Biochemist: The target is the regulatory protein FmdB zinc ribbon domain-containing protein from Bdellovibrionales.

Target sequence: MSAETIQVEKLPAVATNMYYACKKCDADRYHKVIAHVDSERAKIECEVCGSVKTYRVKKTKAGVKKTTTRRRKSKTPADIWAELKETVDVASPMTYDMKQRFEANSAIEHPKFGLGVVTEVQALKIHVTFEDGDRYLVHNRG

Starting nanobody, numbered sequentially along the chain: QVQLQESGGGLVQAGGSLRLSCAASGNSSRYWEMGWYRQAPGKEREFVAAIDDYDYTAYADSVKGRFTISRDNAKNTVYLQMNSLKPEDTAVYYCASDLTEYWGQGTQVTVSS

The predicted pose of the binder on its target:
Amino acid sequence: MSAETIQVEKLPAVATNMYYACKKCDADRYHKVIAHVDSERAKIECEVCGSVKTYRVKKTKAGVKKTTTRRRKSKTPADIWAELKETVDVASPMTYDMKQRFEANSAIEHPKFGLGVVTEVQALKIHVTFEDGDRYLVHNRG
Amino acid sequence: QVQLQESGGGLVQAGGSLRLSCAASGNSSRYWEMGWYRQAPGKEREFVAAIDDYDYTAYADSVKGRFTISRDNAKNTVYLQMNSLKPEDTAVYYCASDLTEYWGQGTQVTVSS
Repeated sequence: MSAETIQVEKLPAVATNMYYACKKCDADRYHKVIAHVDSERAKIECEVCGSVKTYRVKKTKAGVKKTTTRRRKSKTPADIWAELKETVDVASPMTYDMKQRFEANSAIEHPKFGLGVVTEVQALKIHVTFEDGDRYLVHNRG
Repeated sequence: QVQLQESGGGLVQAGGSLRLSCAASGNSSRYWEMGWYRQAPGKEREFVAAIDDYDYTAYADSVKGRFTISRDNAKNTVYLQMNSLKPEDTAVYYCASDLTEYWGQGTQVTVSS
């Protein structure tokens, strides 16, 4: 097996969201999939700054002879979520409110996104991992 | 880089209504957190209302039930509907975005008794 470390899924559907680095924001952001260019490329739009970029699925390595001895698979949001639930107490989440102050490694209940875990805290924003992916949310606004 | 332009301020009688607008330009994002703050003479700037890119809203206790924040993503504009205005609502109202990284110039709201 060559240096391929990730097998790649198909493109996300048009009008769905995906989490991806936004160079203009200098941060990871949700992007809206606005169009497929072809079976391997999509135009995606940052939901924060509006910058458009081309996302390319990584090809599945179809080496006839092969698969891997060493392969490091990227964790999916669901994988990250499952690991966090094993280490963070999610039984009594705080209801999300942007005025409330939240702490790292605590559970929150978001009215739209459901149960999440705060994985990073900044003065006015938190990074929260949900089963379907990560989001930055406002906190401590009041 | 975001530029914010407030409008809709003015003079109004107590009990009246105003609608403030904040248009974002120079960097089109319909998902920024947007907030309204106000500063009365001799007081510190205080939080009024905010809306995030998921339509979650928050309000200061002093305006809850009277003020409503909303947004129009097609226009990159956030609104503050202010009803049942009181003289103590008199202040310069500021729009801020992206966790107060950017501020508008402010718009004066004056509520006469």

Structural biologist: Every structure and binding effect discussed here is inferred by computation, not measured.

Biochemist: What does L99->I do in the nanobody's CDR3?

Structural biologist: The starting design has no reliable placement on the target, so L99 has no identifiable partners. The mutant is disfavored by the calculation. Its placement is also uncertain, leaving no structural explanation.

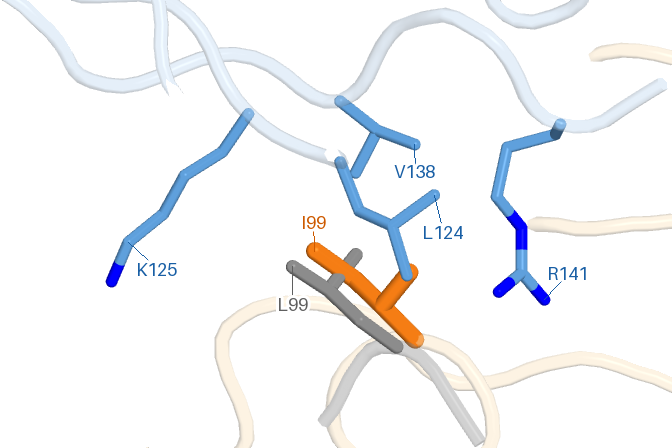
L99->I near target L124, K125, V138 and R141, with the old side chain gray, the new one orange and target residues blue. These views use one predicted model apiece and draw its polar contacts as dashes; the text goes by what most predictions agree on, which may be fewer bonds.

Biochemist: What about R30->K/Y31->D in CDR1?

Structural biologist: Neither original residue can be placed. Computed binding goes down. The pair keeps a positive charge and trades a ring for an acid, but no dependable contacts emerge to interpret.

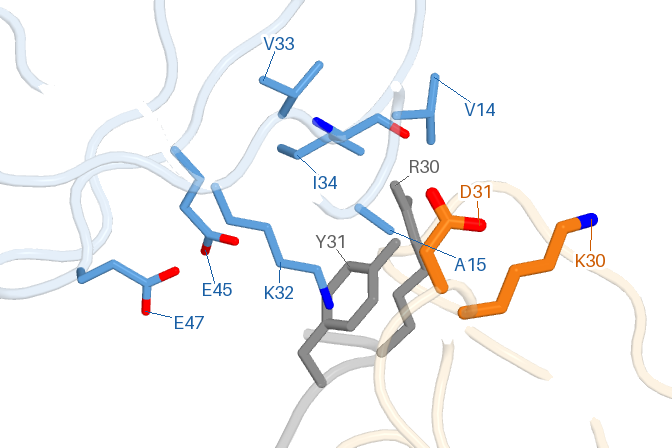
R30->K/Y31->D with target K32, E45 and E47.

Biochemist: And R30->I/D52->E, spanning CDR1 and CDR2?

Structural biologist: The partners of R30 and D52 are unknown. This mutant is predicted to weaken binding. Its position stays unresolved, so I can't blame either the lost charge or the longer acid.

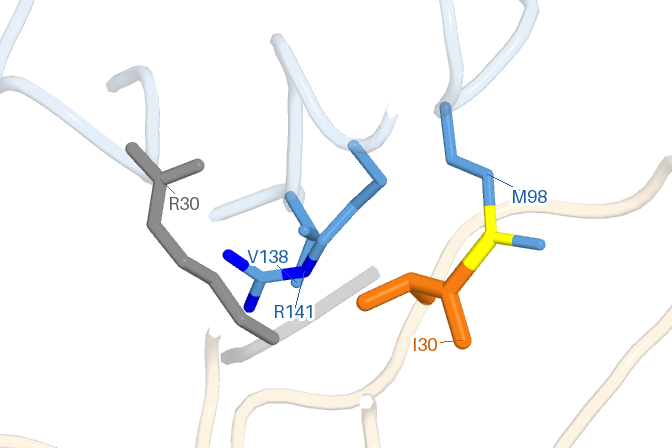
R30->I with target M98, V138 and R141.

Biochemist: How does S28->E/D52->T fare, in the same loops?

Structural biologist: Again, the old contacts are undefined. The pair is disfavored by the calculation. It effectively moves a negative charge from CDR2 to CDR1 without settling the nanobody anywhere.

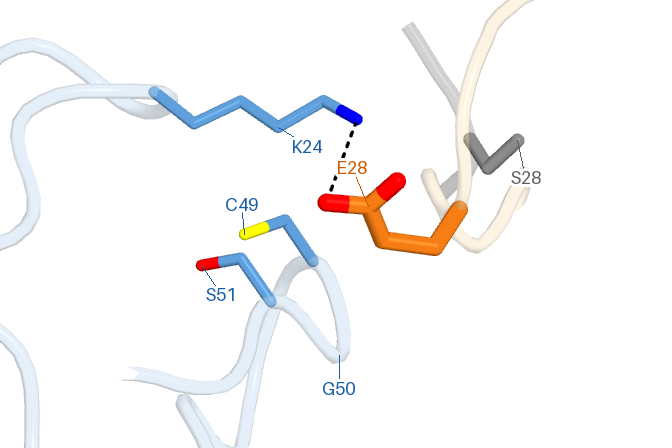
S28->E with target K24, C49, G50 and S51.

Biochemist: What happens with S29->R/Y54->Q?

Structural biologist: I can't assign partners to S29 in CDR1 or Y54 in CDR2. Computed binding goes down. An aromatic ring is lost and a charge added, but without a trustworthy complex the cause is open.

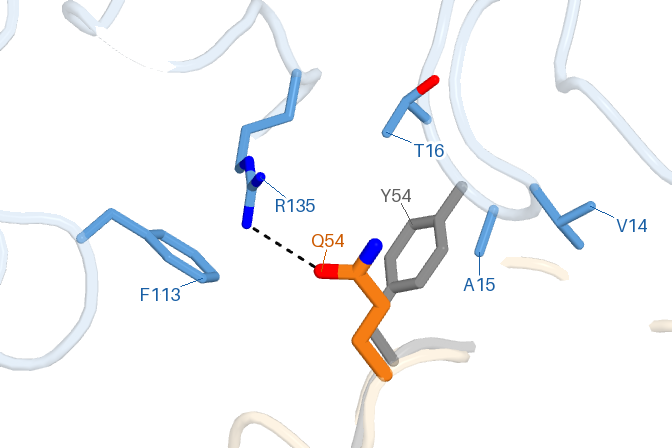
Y54->Q with target T16, F113 and R135.

Biochemist: And Y56->W in CDR2?

Structural biologist: Y56 has no defined contacts in the starting model. The larger ring is predicted to weaken binding. The mutant also docks ambiguously, so the reason is unclear, and we keep the starting sequence.

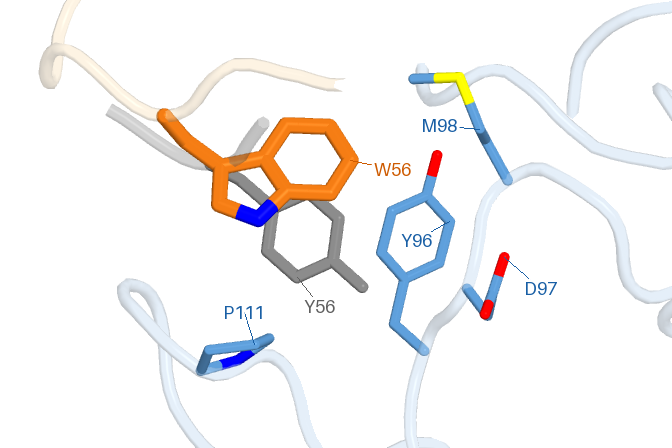
Y56->W with target Y96, D97, M98 and P111.

Biochemist: What does D53->Q do in that loop?

Structural biologist: D53 likewise has no assignable partners. The mutation is favored by the calculation and gives us a new working design. A credible binding mode appears, with Q53 grazing target E47 and Y136. Removing a negative charge near E47 may relieve repulsion, which could matter more than such light contacts.

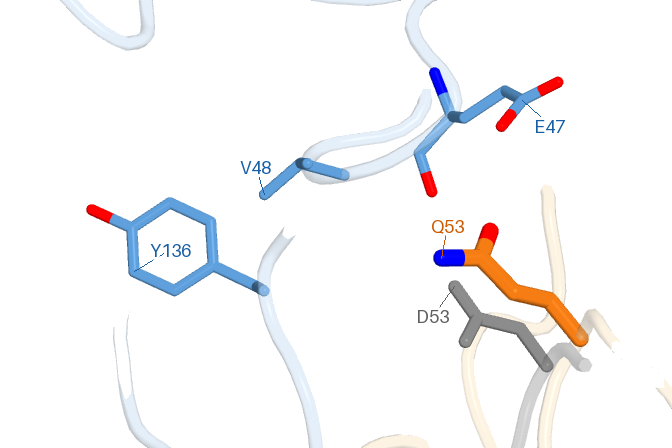
D53->Q with target E47, V48 and Y136.

Biochemist: On that background, what about S29->M/T100->N?

Structural biologist: S29 makes no persistent contact, while T100 in CDR3 brushes target R141. Computed binding goes down. The model can no longer place the nanobody reliably, and this pair alone can't tell us which mutation is responsible.

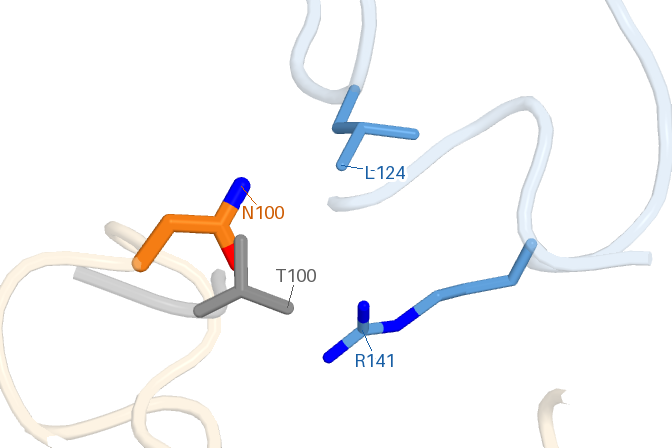
T100->N with target L124 and R141.

Biochemist: And A58->G/T100->N?

Structural biologist: A58 in CDR2 rests against target M98, and T100 again brushes R141. This pair is predicted to strengthen binding and becomes the working design. The nanobody shifts, leaving G58 only skimming M98 and N100 lightly touching target L124 and R141. Binder L99 loses its packing against target V138. Glycine may give the loop room to resettle, but neither mutation is isolated, and the contacts don't explain the gain.

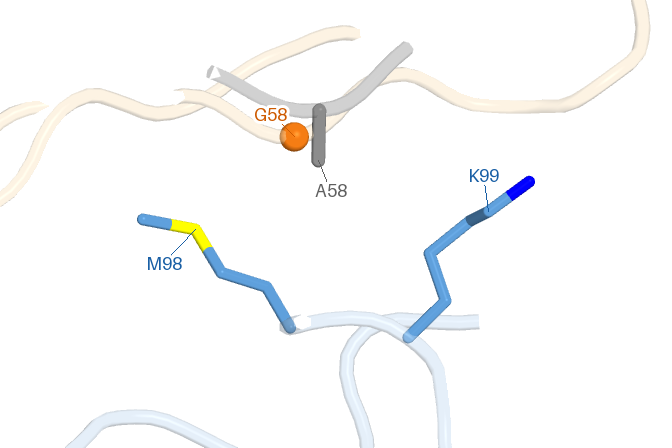
A58->G with target M98 and K99.

Biochemist: What comes of R30->L/Y54->M?

Structural biologist: Binder R30 grazes target E47 and V48, while Y54 lies against target Y30, F113, R135 and L137. Computed binding goes down sharply, and the defined binding mode disappears. Methionine may be a poor substitute for a flat ring in that aromatic and aliphatic patch. However, a positive charge near E47 goes too, so either loss could contribute.

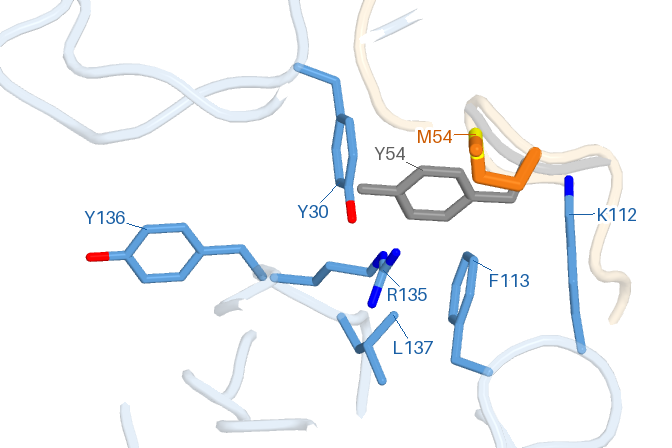
Y54->M with target Y30, F113, R135 and L137.

Biochemist: How about Y31->F/Q53->T?

Structural biologist: Y31 has no lasting partner, and in the working design Q53 skims target V48 and Y136. The mutant is favored by the calculation, so both mutations are carried forward. F31 still makes no regular contact, and T53 just reaches target E47. The nanobody shifts, restoring binder L99's packing against target V138. That repositioning may be the benefit, though I can't assign it to one mutation.

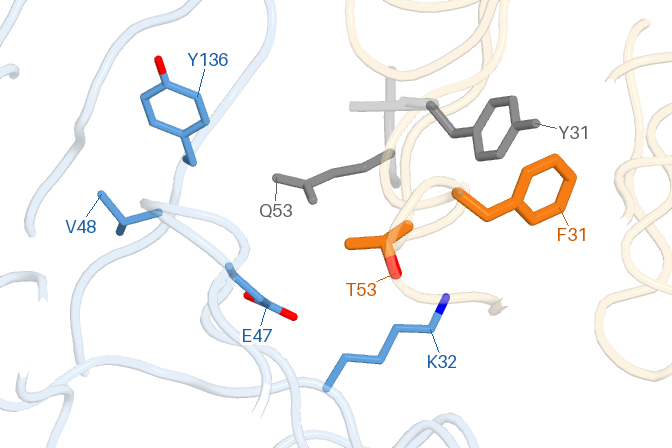
Y31->F/Q53->T with target E47, V48 and Y136.

Biochemist: What does W32->M/T57->E do?

Structural biologist: W32 in CDR1 sits against target K125, Y136 and V138, while T57 in CDR2 brushes target M98. Computed binding goes up, making this the working design. M32 keeps tryptophan's partners and adds L137, while E57 has no consistent contact. Flexible methionine may fit these strands more closely, although its effect isn't separated from E57's. The gain comes despite losing binder Y37's hydrogen bond to target R141 and binder L99's packing on V138.

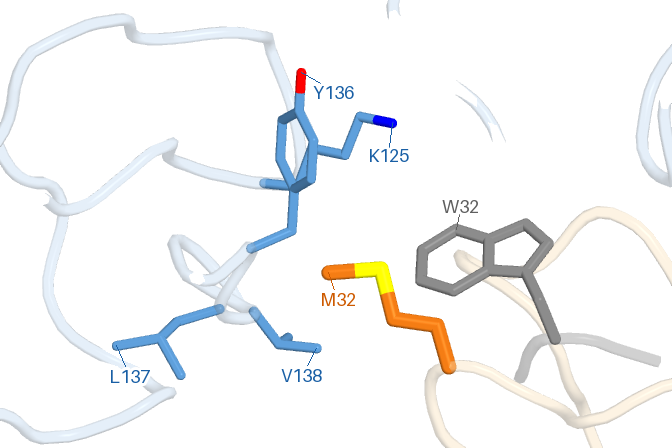
W32->M with target K125, Y136, L137 and V138.

Biochemist: And S29->M/T53->Q?

Structural biologist: Neither old residue holds a stable contact in the working design. The pair is predicted to weaken binding. M29 finds no partner, and Q53 only grazes target E47. Binder F31 now meets target E45 and G50, but M32 loses target K125, Y136 and L137. That trade in CDR1 seems unfavorable.

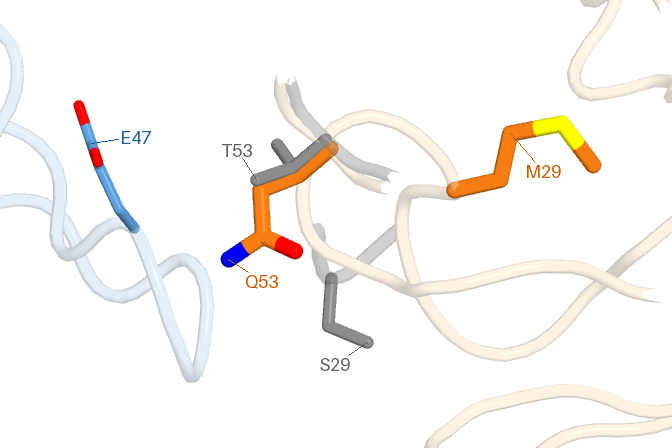
S29->M/T53->Q with target E47.

Biochemist: What about E33->L in CDR1?

Structural biologist: E33 lies against target V138 and forms a salt bridge with target R141. The mutation is disfavored by the calculation. Leucine nestles against target M98, V138 and R141, and binder N100 gains a hydrogen bond to R141, while binder F47 loses its packing there. The new contacts apparently don't make up for losing that packing and the charge pairing.

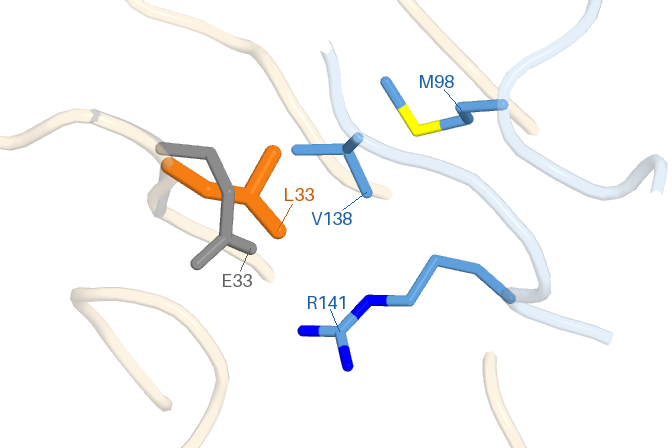
E33->L with target M98, V138 and R141.

Biochemist: And S29->M by itself?

Structural biologist: S29 has no consistent target partner. The mutation is predicted to weaken binding greatly. M29 has no partner either, and although binder Y37 regains its hydrogen bond to target R141, M32 again loses K125, Y136 and L137. The effect therefore seems indirect, perhaps through the shape of CDR1. It could also account for the setbacks in both earlier pairs containing S29->M.

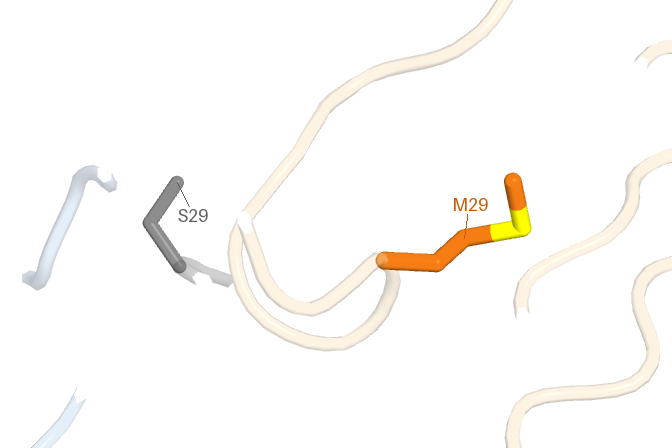
S29->M, with no target residue close enough to be drawn.

Biochemist: Which design comes out best overall?

Structural biologist: The working design carrying Y31->F/W32->M/D53->T/T57->E/A58->G/T100->N. Its predicted binding is far stronger than the start's, though the modelled interface is only moderately certain.

Its sequence is: QVQLQESGGGLVQAGGSLRLSCAASGNSSRFMEMGWYRQAPGKEREFVAAIDTYDYEGYADSVKGRFTISRDNAKNTVYLQMNSLKPEDTAVYYCASDLNEYWGQGTQVTVSS

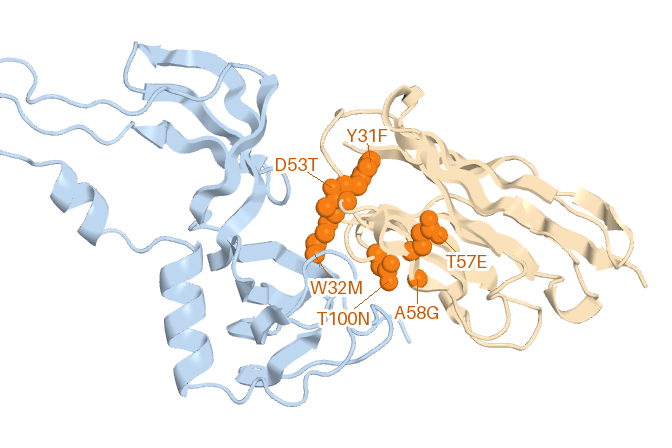
The whole final complex, with the target pale blue, the binder pale orange and side chains that differ from the start as orange spheres.

Biochemist: So what does this target want from a binder?

Structural biologist: The predictions favor nonpolar packing supported by salt bridges. In CDR1, they favor a flexible hydrophobic side chain like M32 against target K125, Y136, L137 and V138, and an acid at 33 to pair with target R141. In CDR2, aromatic Y54 covers target F113, R135 and L137. Y56 lies against target Y96, M98 and P111 and hydrogen bonds to Y96's backbone. Small A50 meets target M98, and CDR3's L99 rests on target L124 and K125.

Target K99 is held by a backbone hydrogen bond from binder Y59, a salt bridge from framework D61 and packing from framework F47, which also meets R141. Those residues and A50 are never varied, so their roles rest on the model alone.

The predictions favor a neutral residue at binder 53, near target E47. They argue against leucine at 33, methionine at 29 and, less certainly, replacing Y54 or enlarging Y56. Above all, they favor keeping M32 seated on the target's strands, because contacts gained elsewhere don't compensate in the mutants that dislodge it.